# A nanobody against a putative kinase inhibitor protein

How do you grip a surface that mixes oily side chains, charges of both signs and exposed backbone? Nonpolar groups gain from being covered, but polar groups give up water when buried and need partners in return. That is the problem posed by this site on a putative kinase inhibitor protein from Methanomicrobiales. Every structure we look at, and every gain, loss or tie, is computed rather than measured.

Here is the target: MEKLNVSLEFQDFPPEHTCNGGNLSPAITIEGIDESSSLAIMVFNPSVREVLSYCAWLVWDMPAARTIPAGIPEGKKIADPISAIQGLNDAGVIGWTGPSPGPGETHRYLFRVYGLDDFLQIPGGSGKTALLSALQGHILQYGETEAYASGAPLPAQAVPPKNR

And here is our starting nanobody: QVQLVESGGGSVQPGESLRLSCQASGRTFSYLVMAWYRQAPGKQRELVARIFKSGKTKYGDSAWGRFTISRDNTRNTVYLQMTSLNVEDTAVYYCNGNGLGSPESPDPVEYWGRGTQVTVSS

This is the structural model for those sequences.
Amino acid sequence: MEKLNVSLEFQDFPPEHTCNGGNLSPAITIEGIDESSSLAIMVFNPSVREVLSYCAWLVWDMPAARTIPAGIPEGKKIADPISAIQGLNDAGVIGWTGPSPGPGETHRYLFRVYGLDDFLQIPGGSGKTALLSALQGHILQYGETEAYASGAPLPAQAVPPKNR
Amino acid sequence: QVQLVESGGGSVQPGESLRLSCQASGRTFSYLVMAWYRQAPGKQRELVARIFKSGKTKYGDSAWGRFTISRDNTRNTVYLQMTSLNVEDTAVYYCNGNGLGSPESPDPVEYWGRGTQVTVSS
Repeated sequence: MEKLNVSLEFQDFPPEHTCNGGNLSPAITIEGIDESSSLAIMVFNPSVREVLSYCAWLVWDMPAARTIPAGIPEGKKIADPISAIQGLNDAGVIGWTGPSPGPGETHRYLFRVYGLDDFLQIPGGSGKTALLSALQGHILQYGETEAYASGAPLPAQAVPPKNR
Repeated sequence: QVQLVESGGGSVQPGESLRLSCQASGRTFSYLVMAWYRQAPGKQRELVARIFKSGKTKYGDSAWGRFTISRDNTRNTVYLQMTSLNVEDTAVYYCNGNGLGSPESPDPVEYWGRGTQVTVSS
């Protein structure tokens, strides 16, 4: 399986891509695309305390483009800014849900990009299990990258007094 | 874990035909993209043919029109039918499988066989 070189414009999430900020999907640059007809993207946050493998974004049937623009809107079928089909993430959103780490926390977000032989024909709004099953037998290329999201720093006076 | 074992290699004369087989053992063969690669002495490994879960095929430039890849998911076997062989087809032929570690895993995996020798000499 050939490697994709995947990159973001950042290594630490800026406010425009966070849940309580702008909540925009990031732009993604993909180098080394060769013979793939479509792309699929899965974004995971393994640091979420309530969910061991939290899925923030499911996308497929994108053209095999070098640049994925930022700000893909919510919805099952997208034509603008790029053609895409989106799935239901673990926040219950059909689209991107940005990071929301608690105070003093740092969460790792893993961006997985799959280059595929053809377009998948599964319905928009499908979950991560359906997308994983549909990827089987279609993967030509793979790449990944990561970014980190930090919550607000804990103030020195925010720590409760040691007396009880 | 998947293991791939190639067979059917050997020595043949130019113009003859040969059929390679690759037996997969272990977990679900039908979920893999299967391929044949070859490597001649002093050359880089090159794609010969690829077959997808759907049965869609893709051929490398050197194999076009002469070789046919097929798969039998019930026997966990992929085949390469080679016809009109010439001396330039002399190489080690490798079976390859690409997929995810399991139906529920997002992690990519790749499997390689040990290869089978094909020698074409007059």

Numbering runs sequentially along each chain, with no antibody scheme. Mutations are always in the binder, and each step is compared with the best design so far, the incumbent.

At the outset, the binder's CDR1 lies against the target loop around Q136 and G137. CDR2 meets target L140 and the acidic E35 and D117. CDR3 stretches from target L135 across F44, R112, Y114 and Y142 to M1.

## The nonpolar contacts of CDR2 and CDR3

We begin with F52N+L100N. It seems, from the prediction, that this variant binds far less strongly than the incumbent. In CDR2, F52 rests against target D117 and L140, whereas asparagine hydrogen-bonds to D117 and leaves L140. In CDR3, L100 nestles among target L135, Q136 and I139, which asparagine only grazes. New polar contacts apparently cannot repay the lost nonpolar ones, though we cannot divide the blame between the mutations.

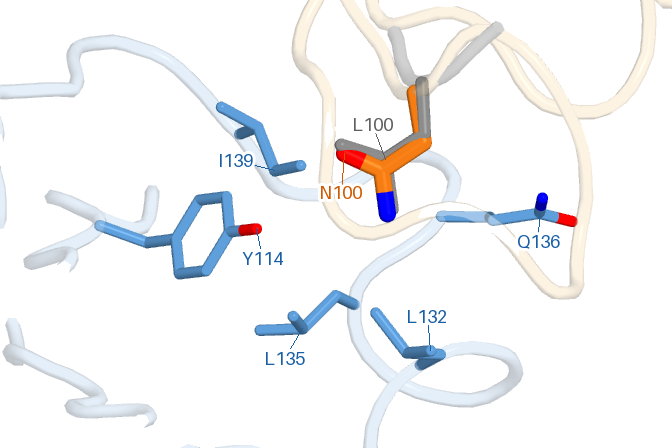
L100N beside target Y114, L132, L135, Q136 and I139, with the old side chain gray, the new one orange and the target's residues blue. Here and below, any dashes link polar atoms that lie close in one sampled model; the discussion ignores those that don't recur across predictions.

The next step is F52R+S105F, which looks like a much worse binder in the model. Before, F52 covers target D117 and L140, and CDR3's S105 just brushes target L132. Afterwards there is no reliable placement of the binder, so we have no new contacts to read. Arginine may suit the leucine poorly, or phenylalanine may crowd the loop.

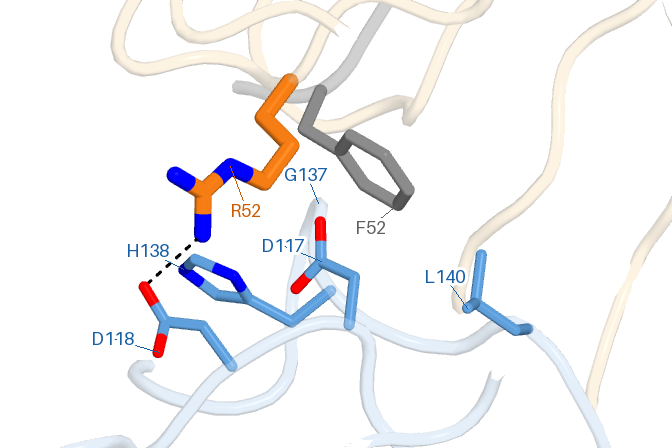
F52R with target D117, D118, G137, H138 and L140.

The binder with Y31R+P106L is predicted to underperform the incumbent. In CDR1, arginine keeps the tyrosine's contact with target Q136 and its backbone hydrogen bond to G137. In CDR3, P106 sits against target F44 and R112, its backbone bonded to Y114. Leucine retains all this and adds target M42, L132 and a backbone bond to R112. The contacts do not explain the loss, although proline restricts the backbone and may help hold the loop in shape.

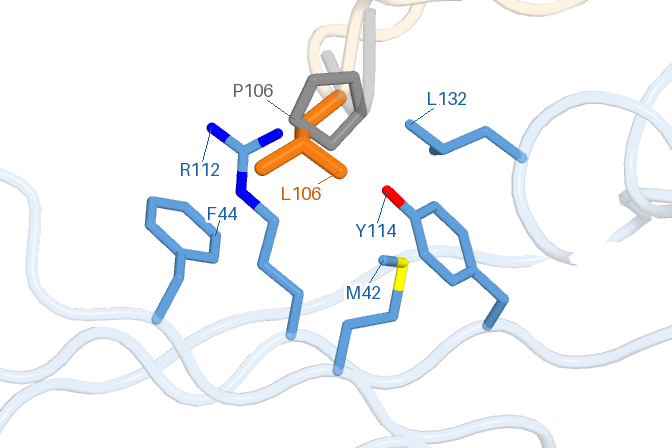
P106L among target M42, F44, R112, Y114 and L132.

Now L100R+P106Q. This variant seems to bind far more weakly in the prediction, and the model cannot settle on a complex. The mutations replace the leucine against target L135 and I139 and the proline against target F44. Putting polar groups at both nonpolar contacts is a plausible cause. We still have the starting design.

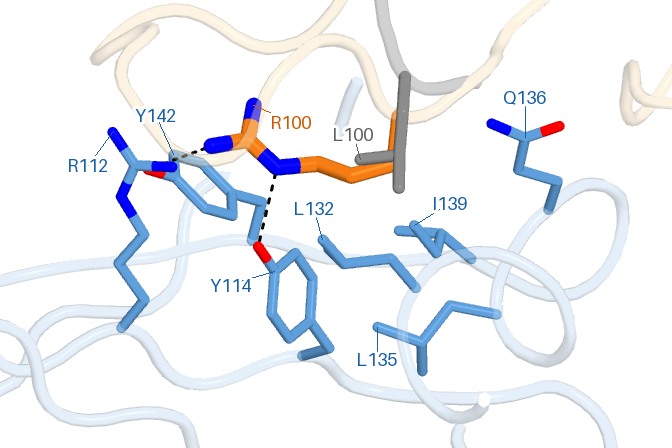
L100R with target R112, Y114, L132, L135, Q136, I139 and Y142.

## CDR1 and the span of CDR3

The Y31D+E104D variant looks like a better binder than the incumbent in the calculation. D31 touches target Q136 and bonds to the G137 backbone, just as tyrosine does. At CDR3 position 104, glutamate skims target L132, and aspartate skims T129 as well. So little changes that the contacts offer no explanation, and neither mutation can claim the gain alone. We do learn that the aromatic ring at 31 is dispensable here. Both mutations go forward.

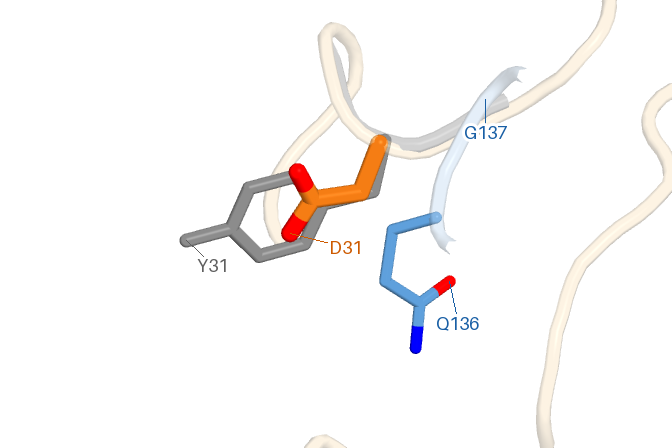
Y31D beside target Q136 and G137.

The binder with N98R+P106V is expected to fall far short of the new incumbent. N98, in CDR3, lies against target M1 and hydrogen-bonds to its backbone. Arginine trades that bond for a salt bridge to target E2 and a bond to the L140 backbone. Valine at 106 keeps target F44 and reaches M42, V51 and L132, but its hold on R112 becomes a backbone bond. Again a richer set of contacts accompanies a poorer result, and again the proline is gone.

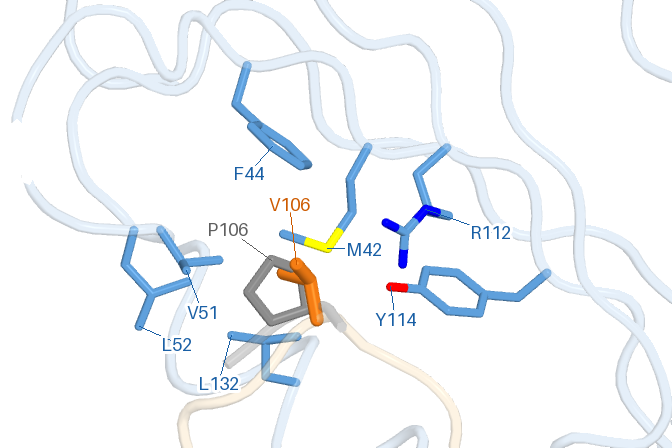
P106V among target M42, F44, V51, L52, R112, Y114 and L132.

With V33T+P108I, predicted binding is also much weaker. CDR1's V33 lies against target G137 and H138, and threonine exchanges that fit for a hydrogen bond to the G137 backbone. CDR3's P108 touches target M1 and Y142, while isoleucine leaves M1 and takes up Y114 and I139. Binder N98 loses its bond to M1, and binder R50 slips off target L140. The pair may be shifting how the loops sit.

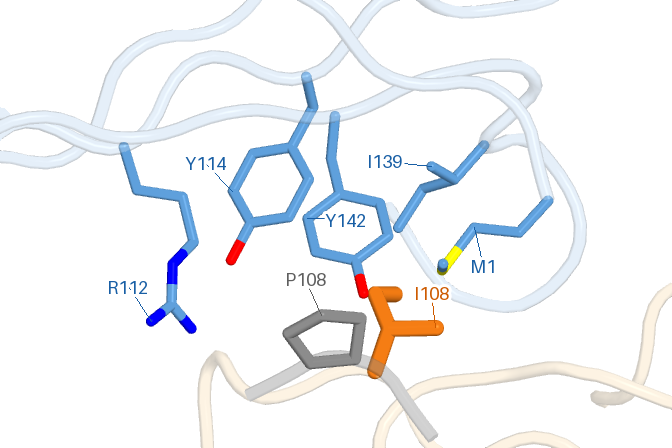
P108I with target M1, R112, Y114, I139 and Y142.

## CDR2 at the acidic edge

K58R, on its own, looks neither better nor worse in the model. In the incumbent, K58 forms salt bridges with target E2 and E35. Arginine keeps the E35 bridge, drops E2 and adds a hydrogen bond to the E35 backbone. Either positive side chain appears to serve this acidic edge, and lysine stays.

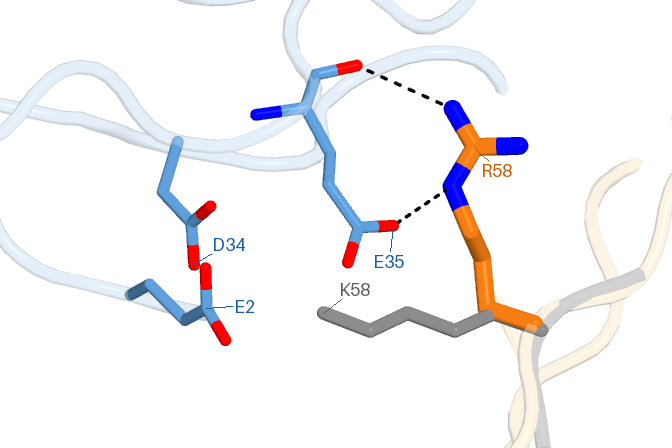
K58R near target E2, D34 and E35.

The binder with R50W is predicted to underperform the incumbent by a wide margin. R50 lies against target L140, and tryptophan keeps that contact while also pressing on target E2. But it removes a positive charge from an acidic neighborhood, where R50 pairs with target E35 in the starting model. We can infer that a bulky neutral ring is a poor substitute, whether through charge or shape.

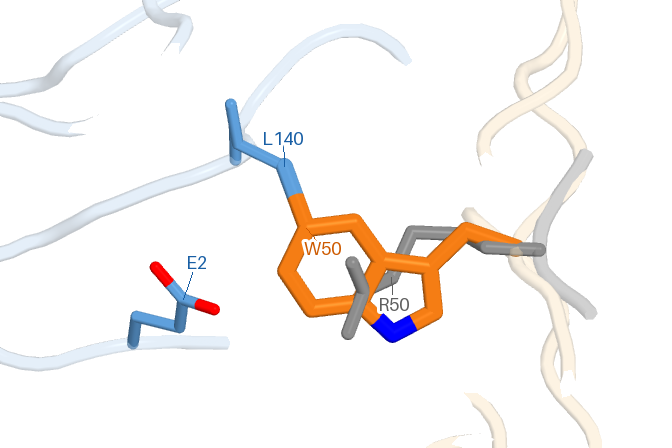
R50W beside target E2 and L140.

## The periphery of CDR1 and CDR3

Next comes M34I+S102G, and the calculation suggests that it binds more strongly than the incumbent. CDR1 position 34 has no consistent target contact with either side chain. CDR3 position 102 only grazes target Q136, before and after, and binder F52 actually loses touch with target H138. The contacts do not explain the gain. Isoleucine might improve the nanobody's internal packing, or glycine might ease a turn. We carry both forward.

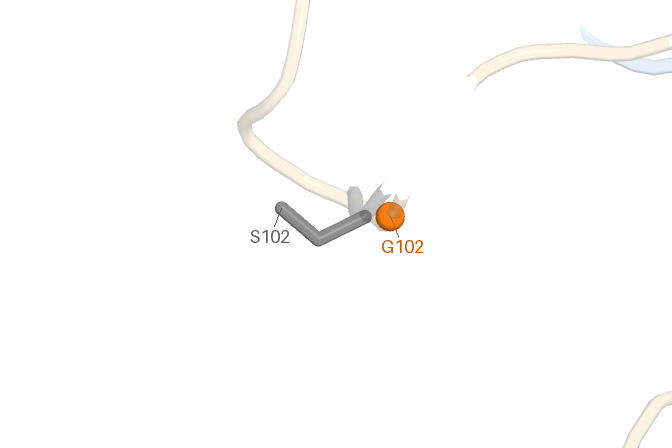
S102G, with no target residue close enough to be drawn.

The P103T variant looks about as good as the incumbent in the prediction. This CDR3 proline sits at the fringe of target L132 and Q136, and threonine adds only a faint touch of S133. So not every proline in the loop appears essential. With nothing gained, we keep P103.

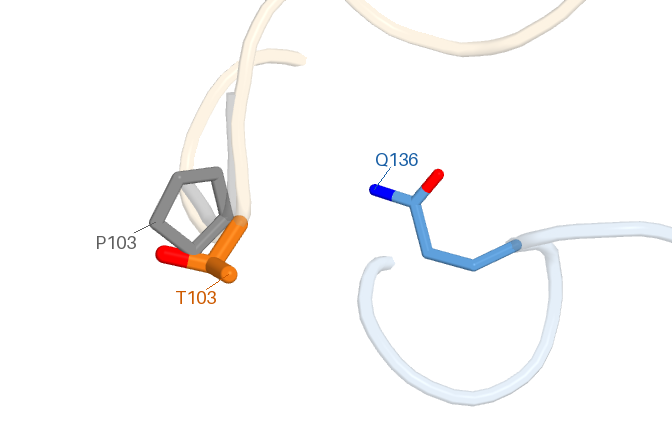
P103T near target Q136.

The binder with G102H+D107Y is expected to trail the incumbent. Histidine, like glycine, scarcely meets target Q136. D107, however, forms a salt bridge with target R112, which tyrosine replaces with a hydrogen bond and side-chain contact. Binder N98 also loses its bond to target M1. Giving up the charge pair is a likely cost, though losing glycine's flexibility could contribute.

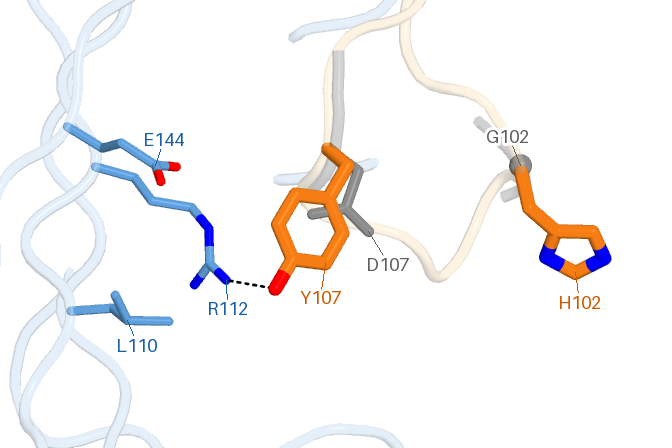
D107Y and G102H, with target L110, R112 and E144.

## Around the target's glycine loop and N-terminus

For K53R+E110D, modelled binding seems about as strong as the incumbent's. CDR2's K53 lies along target G137 and H138, bonded backbone to backbone with G137. Arginine preserves that and adds bonds to the target backbone at S133 and Q136. At the end of CDR3, aspartate keeps glutamate's bond to the target M1 backbone and rests against that residue too. Both charges are conserved, and the added contacts bring no evident benefit, so neither mutation is kept.

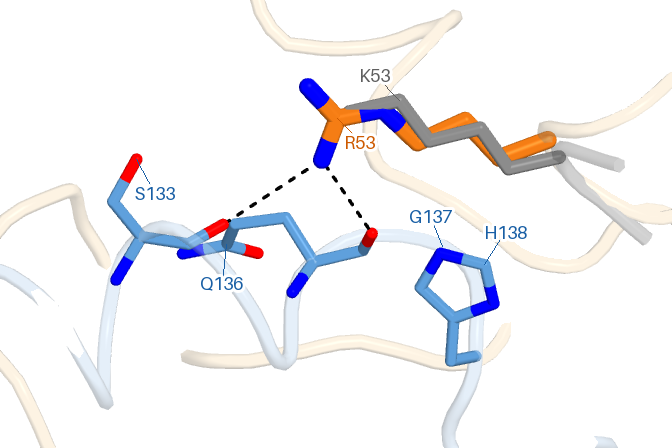
K53R along target S133, Q136, G137 and H138.

The K58R+P108L variant looks like a worse binder in the model. R58 retains the salt bridge to target E35, though it lies less snugly there. Leucine at 108 keeps target M1 and Y142 and adds I139, but binder N98 and E110 both lose their bonds to the M1 backbone. Since K58R alone is neutral on an earlier incumbent, suspicion falls on P108L. As in the isoleucine variant, the grip on the target's N-terminus loosens.

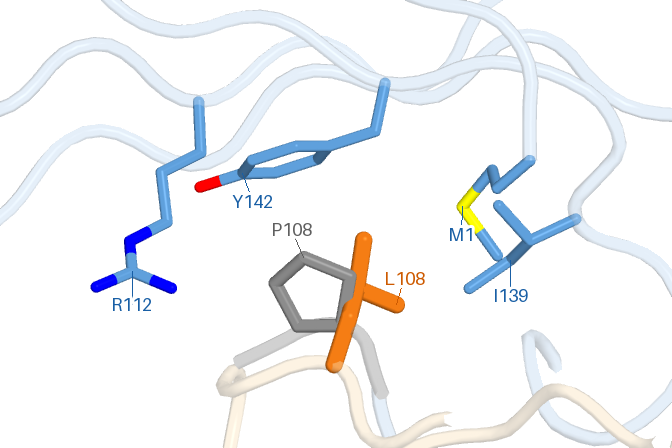
P108L with target M1, R112, I139 and Y142.

The binder with F52M is predicted to outbind the incumbent. Methionine keeps the phenylalanine's contacts with target D117 and L140 and adds H138, which binder V33 relinquishes. A flexible nonpolar chain may fit this uneven surface better than a rigid ring, while still covering the leucine that asparagine abandons. This mutation comes alone, so it earns the credit, and it joins the incumbent.

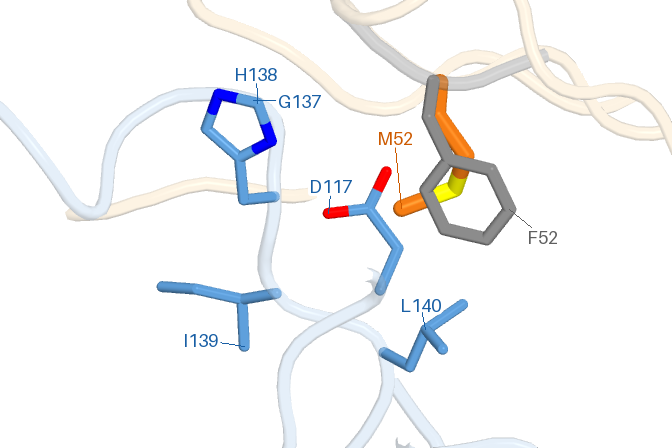
F52M among target D117, G137, H138, I139 and L140.

With L32E, it seems that predicted binding weakens. CDR1's L32 only brushes target G137, and glutamate brushes Q136 as well. The larger changes are indirect: binder R27 and D31 lose their contacts with target Q136, and N98 loses its bond to target M1, although L100 gains some contact. Leucine may support the shape of CDR1 in a way that another acid beside D31 cannot. We keep L32.

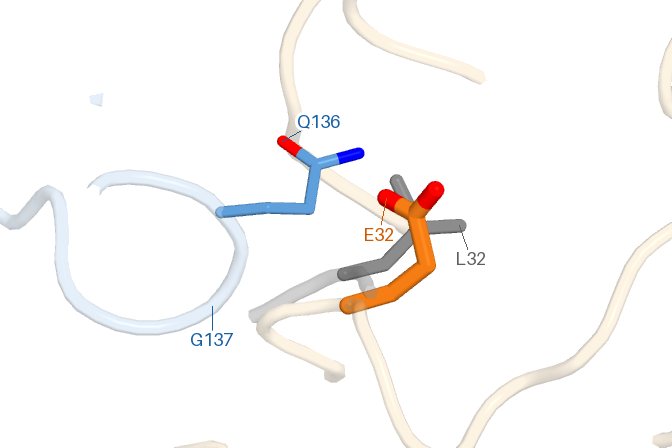
L32E beside target Q136 and G137.

## The whole interface

The best design overall carries Y31D+M34I+F52M+S102G+E104D. It is predicted to bind far better than the start, with a confidently modelled interface.

Here is its sequence: QVQLVESGGGSVQPGESLRLSCQASGRTFSDLVIAWYRQAPGKQRELVARIMKSGKTKYGDSAWGRFTISRDNTRNTVYLQMTSLNVEDTAVYYCNGNGLGGPDSPDPVEYWGRGTQVTVSS

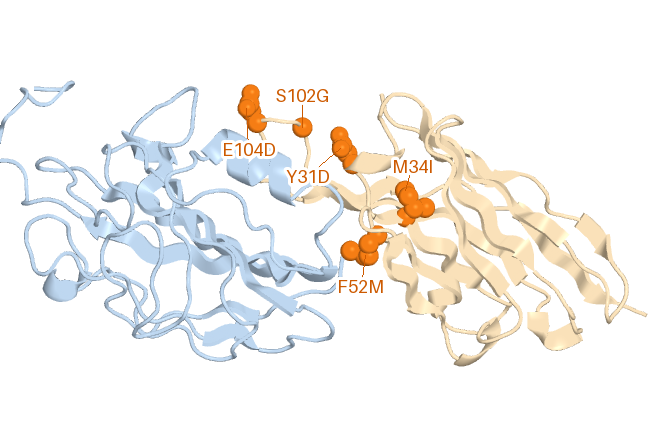
The final complex, with the target pale blue, the binder pale orange and the side chains that differ from the start as orange spheres.

So what does this target want? The predictions favor nonpolar cover at the center: methionine at binder position 52 over target H138 and L140, leucine at 100 against target L135 and I139, and valine at 33 by target G137. They favor keeping binder P106 on target F44 and P108 on target Y142, although those prolines, like V33 and L100, are only ever changed alongside another residue.

Around that center, they favor complementary charge: binder R50 and a lysine or arginine at 58 facing target E35, K56 by target D118, and D107 against target R112. Binder positions 31 and 53 hold target G137 through their backbones and accept more than one side chain, while N98 and an acid at 110 secure the backbone of target M1. At the margins, the favored pairs are binder D31 with D104 and I34 with G102.

The predictions argue against polar replacements at the nonpolar contacts, tryptophan at 50 and glutamate at 32. They also warn against choosing a side chain just because it touches more of the target, since here added contacts often come with weaker predicted binding.